Editing a nanobody against a Bacillus cereus group transglycosylase

Target transglycosylase, possibly a single domain: MKPVKAQCEKCNHVFTVRFHKLRLSNQVDKHFFICPKCKEEYVSYYSNRKMRQLQDEISEMYSRFRKCKTEEEAGVLDMKLQKRQAEYERIRDELKTKVEGE

Starting nanobody, numbered sequentially along the chain: QVQLVESGGGSVQAGGSLRLSCAASGSILNILRMGWYRQAPGKQRELVAAILSGSFTIYADFVKGRFTISRDNAKNTVYLQMNSLKPEDTAVYYCKALVTHPFFPGAFESYWGQGTQVTVSS

In silico complex, binder last:
Amino acid sequence: MKPVKAQCEKCNHVFTVRFHKLRLSNQVDKHFFICPKCKEEYVSYYSNRKMRQLQDEISEMYSRFRKCKTEEEAGVLDMKLQKRQAEYERIRDELKTKVEGE
Amino acid sequence: QVQLVESGGGSVQAGGSLRLSCAASGSILNILRMGWYRQAPGKQRELVAAILSGSFTIYADFVKGRFTISRDNAKNTVYLQMNSLKPEDTAVYYCKALVTHPFFPGAFESYWGQGTQVTVSS
């Protein structure tokens, strides 16, 4: 995977992003990166077990599109994928509010 | 961040044509799916058409060959050519993109445009 670059919003330093994962006390992972110059932390997202399961399912379903032979097959698969993506995003938003609101 | 900008909406007589455009910009690794949804007042937002990164296209049944979705990969832009428009096609049309974003590792992210009004008069 290509290196990802960012520009720090606080100090404008351009750097290669290195992602970190920190397990919080209730099975929630914090995914973040840090500006190496000013040490400003940037949280990407929080995840829980259900989100990780959904993301695995979504990724597998997306890989299956290349094997579809008809628009009907692709349409059915797309509908299932979009439903799971919506559920994942709903949980992600609720989790972010819970973790950051506490 | 990621922004979707729709254009090409407007008013047209029944039987007429419009071409919608949606340009995606910002920090995007890959666009996995782009498409169009529409919402008429008092109704649920519904899929119109979508295009996947493998060029597979999906159309709602009500399209019946009247609309064509296409993509310019170099510009991260999707188009909806709408022909033989009917008053029932009157709605706000929203662009949606599903992307991988460099700051959300291992996740797909949805983005919506602000919408463009399409009005088809009798």

All structures and binding outcomes here are predictions, untested by experiment.

1. Q: What do L29R in CDR1 and S110I in CDR3 do?
A: The predicted effect is negative. Binder position 29 stays peripheral. I110 rests against target Y88 and E89 and makes a backbone hydrogen bond to R92, but gives up serine's hydrogen bonds to E89, a plausible cost. The starting design remains the running best.

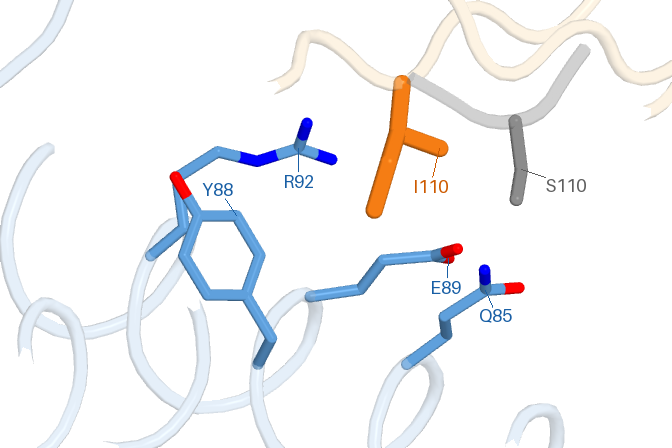
S110I beside target Y88, E89 and R92, with the old side chain gray, the new orange and target residues blue. In every panel, a dashed line is a polar contact in that particular model; only those that persist from model to model count as bonds in the text.

2. Q: How does the mutant with R33K in CDR1 and S53K in CDR2 fare?
A: It is far less likely to bind, by the model, and cannot be placed reliably. Binder R33 normally forms a salt bridge with target D78 and leans on Q82. Lysine keeps the charge but may lack arginine's reach, though burying K53 near target Y62 could also hurt.

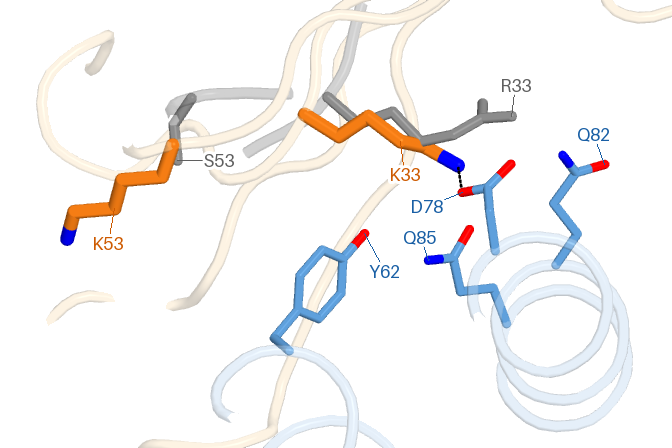
R33K and S53K with target Y62, D78 and Q82.

3. Q: What about P102R and F103H in CDR3?
A: The predicted effect is roughly neutral, and neither edit is kept. Binder position 102 trades target V4 for a hydrogen bond to K2's backbone, while 103 retains V4 and swaps V17 for F19. These exchanges may cancel out.

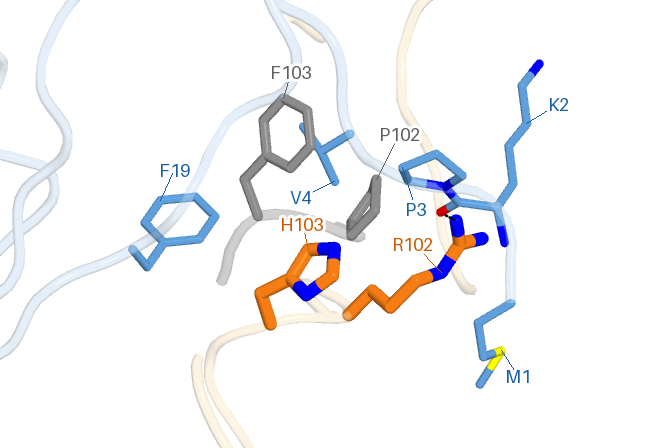
P102R and F103H near target K2, V4 and F19, with the old binder overlaid on the new pose.

4. Q: What follows from S53L in CDR2 and L98I in CDR3?
A: Binding becomes more likely, by the model, and this mutant becomes the running best. Where serine only grazes target Y62, L53 packs against it, while I98 preserves the contact with target Q85. Better hydrophobic cover for the tyrosine ring could explain the gain, although neither edit is tested alone.

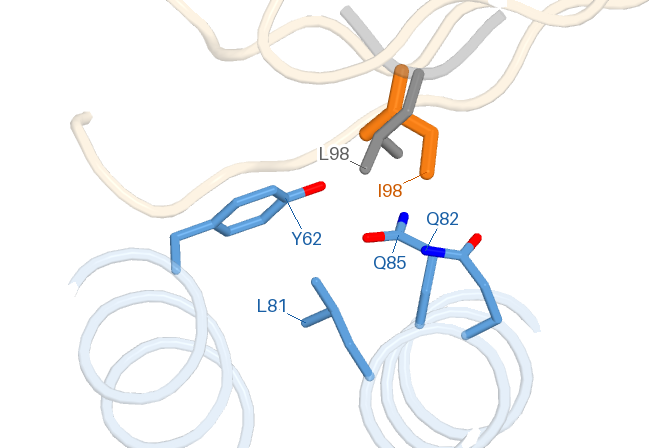
L98I with target Y62, Q82 and Q85.

5. Q: How do I98A and H101F in CDR3 affect the design?
A: Their predicted effect is strongly negative. The short A98 no longer reaches target Q85, and F101 loses histidine's contact with target F19. The loop probably loses support in both places.

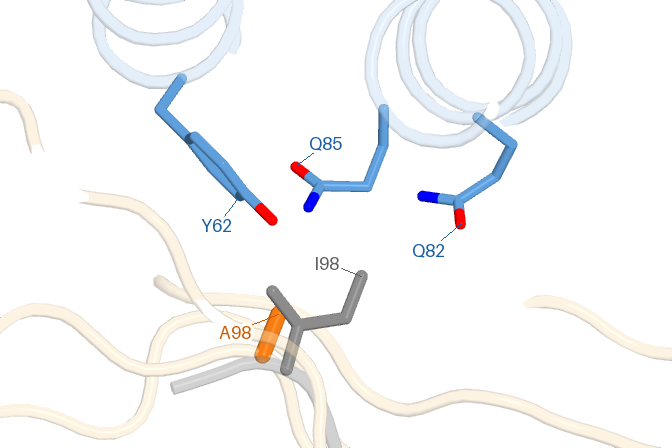
I98A beside target Y62, Q82 and Q85.

6. Q: What happens with L32F and R33H in CDR1, plus P102A in CDR3?
A: The model makes binding much less likely. Binder F32 and A102 still meet target Y62 and V4, respectively. H33 hydrogen-bonds to target Q82, but the salt bridge to D78 is gone, and a short, mostly neutral histidine is presumably a poor substitute for arginine.

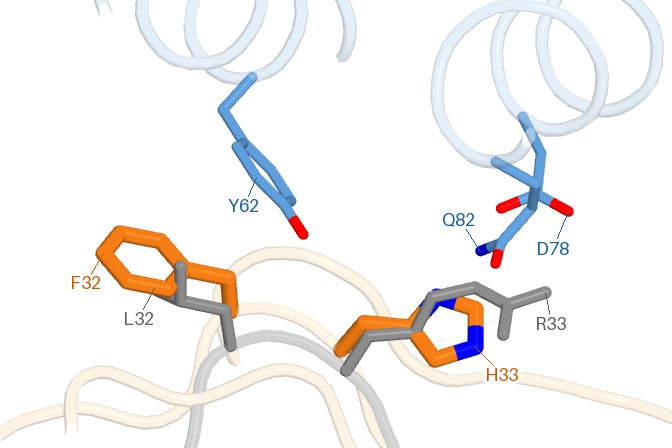
R33H and L32F with target Y62, D78 and Q82.

7. Q: What comes of L52F in CDR2 and I98F in CDR3?
A: A large negative effect is predicted. Binder F52 adds target Y62 and D78 to its contact with F65, and binder F98 reaches Y62 as well as Q85. The added contacts do not explain the decline, though the bulky rings might crowd Y62.

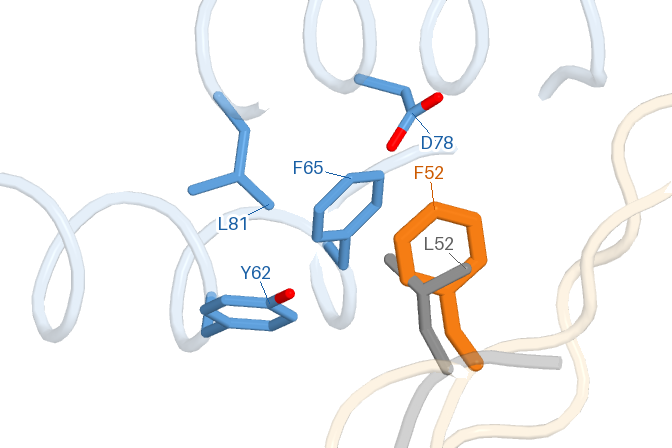
L52F among target Y62, F65 and D78.

8. Q: And L32A, L52K and A107I, one in each CDR?
A: This mutant is far less likely to bind, by the model, and has no dependable pose. In the running best, these positions touch target Y62, F65 and Y45, respectively. Shrinking one leucine and making another charged may spoil the fit to those aromatic rings.

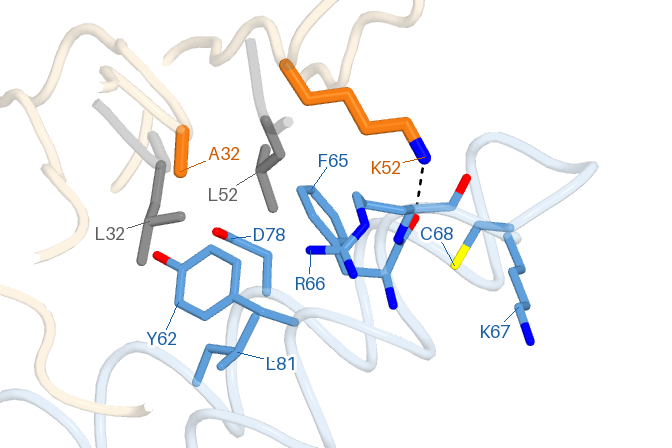
L52K and L32A near target Y62, F65 and R66.

9. Q: What do F56K in CDR2 and A107Y in CDR3 bring?
A: The predicted effect is positive, and both edits join the running best. K56 keeps target F65 and exchanges R66 for A74. Y107 extends beyond target Y45 to M51 and R92, while binder F108 gains packing and a backbone hydrogen bond with target Y88. This broader fit may outweigh the lost salt bridge between binder E109 and target R92.

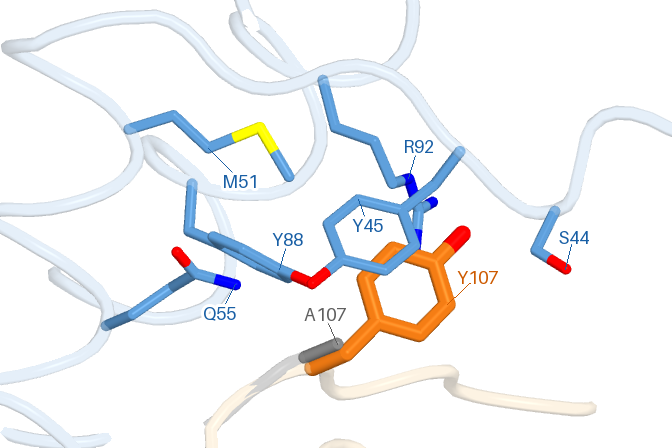
A107Y with target Y45, M51 and R92.

10. Q: How do L32S in CDR1 and F108T in CDR3 turn out?
A: Predicted binding is far less likely, with no trustworthy placement. In the running best, L32 lies against target Y62, and F108 against target Q55, I58, S59 and Y88. Small polar side chains probably cannot cover these helical surfaces.

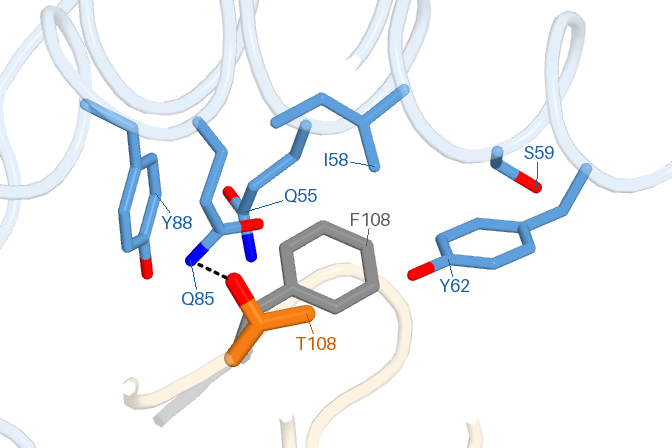
F108T beside target Q55, I58, S59 and Y88.

11. Q: What if L32F in CDR1 comes with Y107H in CDR3?
A: The predicted effect is strongly negative. F32 still touches target Y62. H107 keeps target Y45 and hydrogen-bonds to Y88, but leaves M51 and R92, and binder I98 parts from target Q85. Either the smaller ring at 107 or the extra bulk at 32 could be responsible.

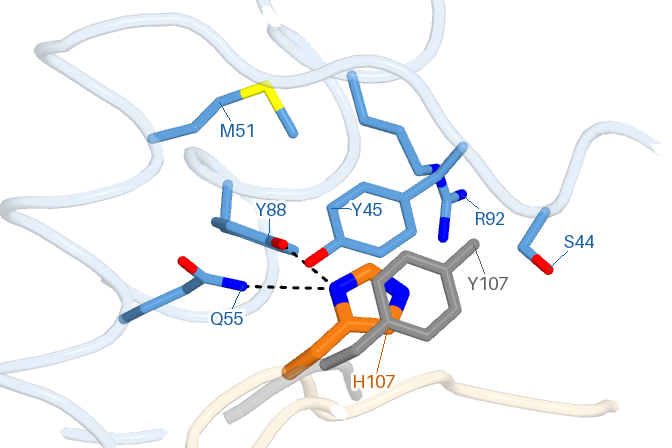
Y107H with target Y45, M51, Y88 and R92.

12. Q: Where do I28R and R33Q in CDR1, with F108I in CDR3, lead?
A: To a mutant much less likely to bind, by the model, which finds no convincing pose. Binder I28 has no stable contact to lose. Likelier causes are removing the charge facing target D78 and the ring lying against target I58 and Y88.

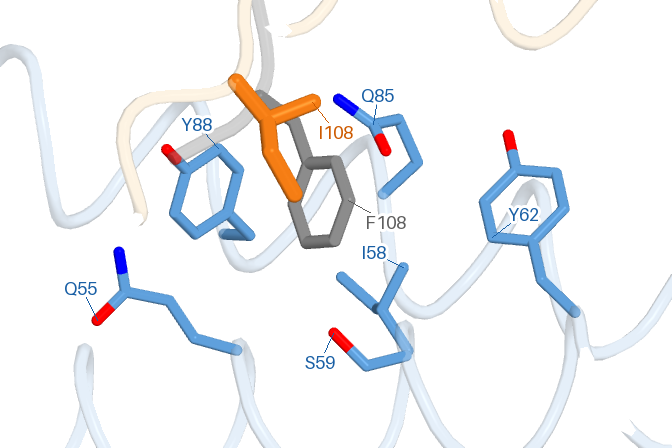
F108I near target Q55, I58 and Y88, with the mutant overlaid on the earlier pose.

13. Q: What is the result of L32E in CDR1 and F103L in CDR3?
A: The model predicts a negative effect. E32 still meets target Y62, and L103 keeps target M1, V4 and F19 but loses P3. The contacts change little, so partly burying a charge beside Y62 may contribute.

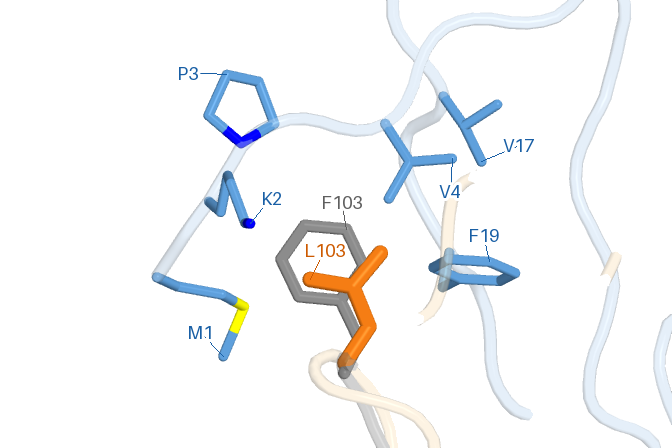
F103L with target M1, P3, V4 and F19.

14. Q: What if L32E is paired with L52R in CDR2?
A: The predicted effect is strongly negative, and the complex cannot be modelled with confidence. Both leucines facing the target's Y62 and F65 patch become charged. Since the previous mutant holds a pose despite L32E, suspicion falls on L52R or the combination.

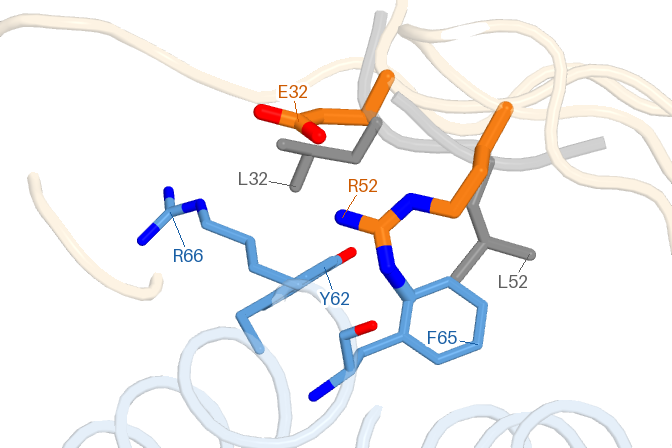
L52R and L32E beside target Y62, F65 and R66.

15. Q: How do L52I and Y59S in CDR2, with H101Y in CDR3, fare?
A: The mutant is more likely to bind, by the model, and becomes the running best. I52 keeps target Y62 and F65, and Y101 makes no lasting contact. Unlike the tyrosine it replaces, binder S59 engages target E71, through backbone and side-chain hydrogen bonds that plausibly drive the gain.

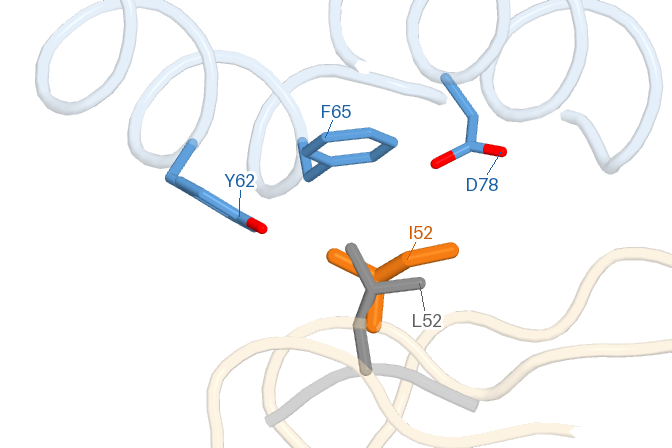
L52I with target Y62, F65 and D78.

16. Q: What about L32W, I58N and E109W, one in each CDR?
A: Their predicted effect is negative. W32 stays on target Y62, and W109 only skims the target. N58 hydrogen-bonds to target D78 but drops E71 and A74. Binder F108 also loses packing on target Q55 and Y88 and its backbone bond to R92, which may outweigh the new bond.

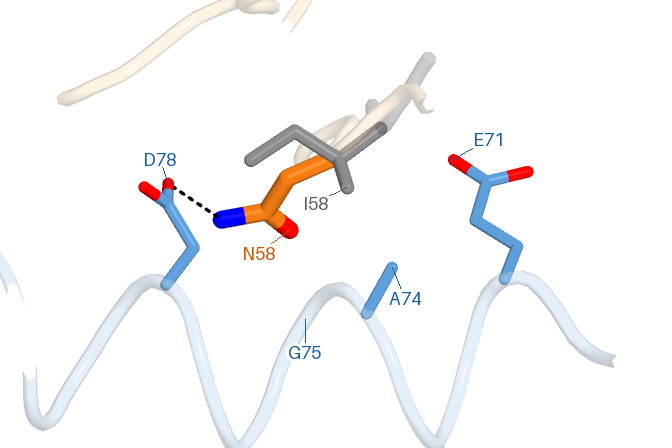
I58N among target E71, A74, G75 and D78.

The overall best is mutant 15, carrying L52I, S53L, F56K, Y59S, L98I, H101Y and A107Y. Its interface is confidently predicted, and by the model it is far more likely to bind than the starting design.

Final sequence: QVQLVESGGGSVQAGGSLRLSCAASGSILNILRMGWYRQAPGKQRELVAAIILGSKTISADFVKGRFTISRDNAKNTVYLQMNSLKPEDTAVYYCKAIVTYPFFPGYFESYWGQGTQVTVSS

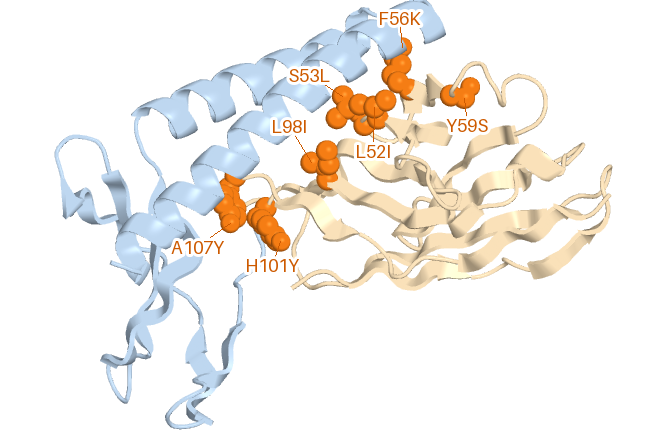
The final complex, with the target pale blue, the binder pale orange and changed side chains as orange spheres.

The predictions favor medium-sized aliphatic side chains at binder positions 32, 52 and 53 against the target's Y62 and F65 patch, and at 98 against target Q85. They favor arginine at 33 to pair with target D78, and serine at 59 to hydrogen-bond with target E71. Aromatic residues carry much of the CDR3 interface: F103 on the target's N-terminus, F104 and Y107 around target Y45, and F108 between target I58 and Y88.

The model disfavors mutants that replace R33, put charge or large rings at 32 or 52, markedly resize 98, or shrink 32, 107 or 108. Because every mutant combines edits, these preferences for single positions remain inferences.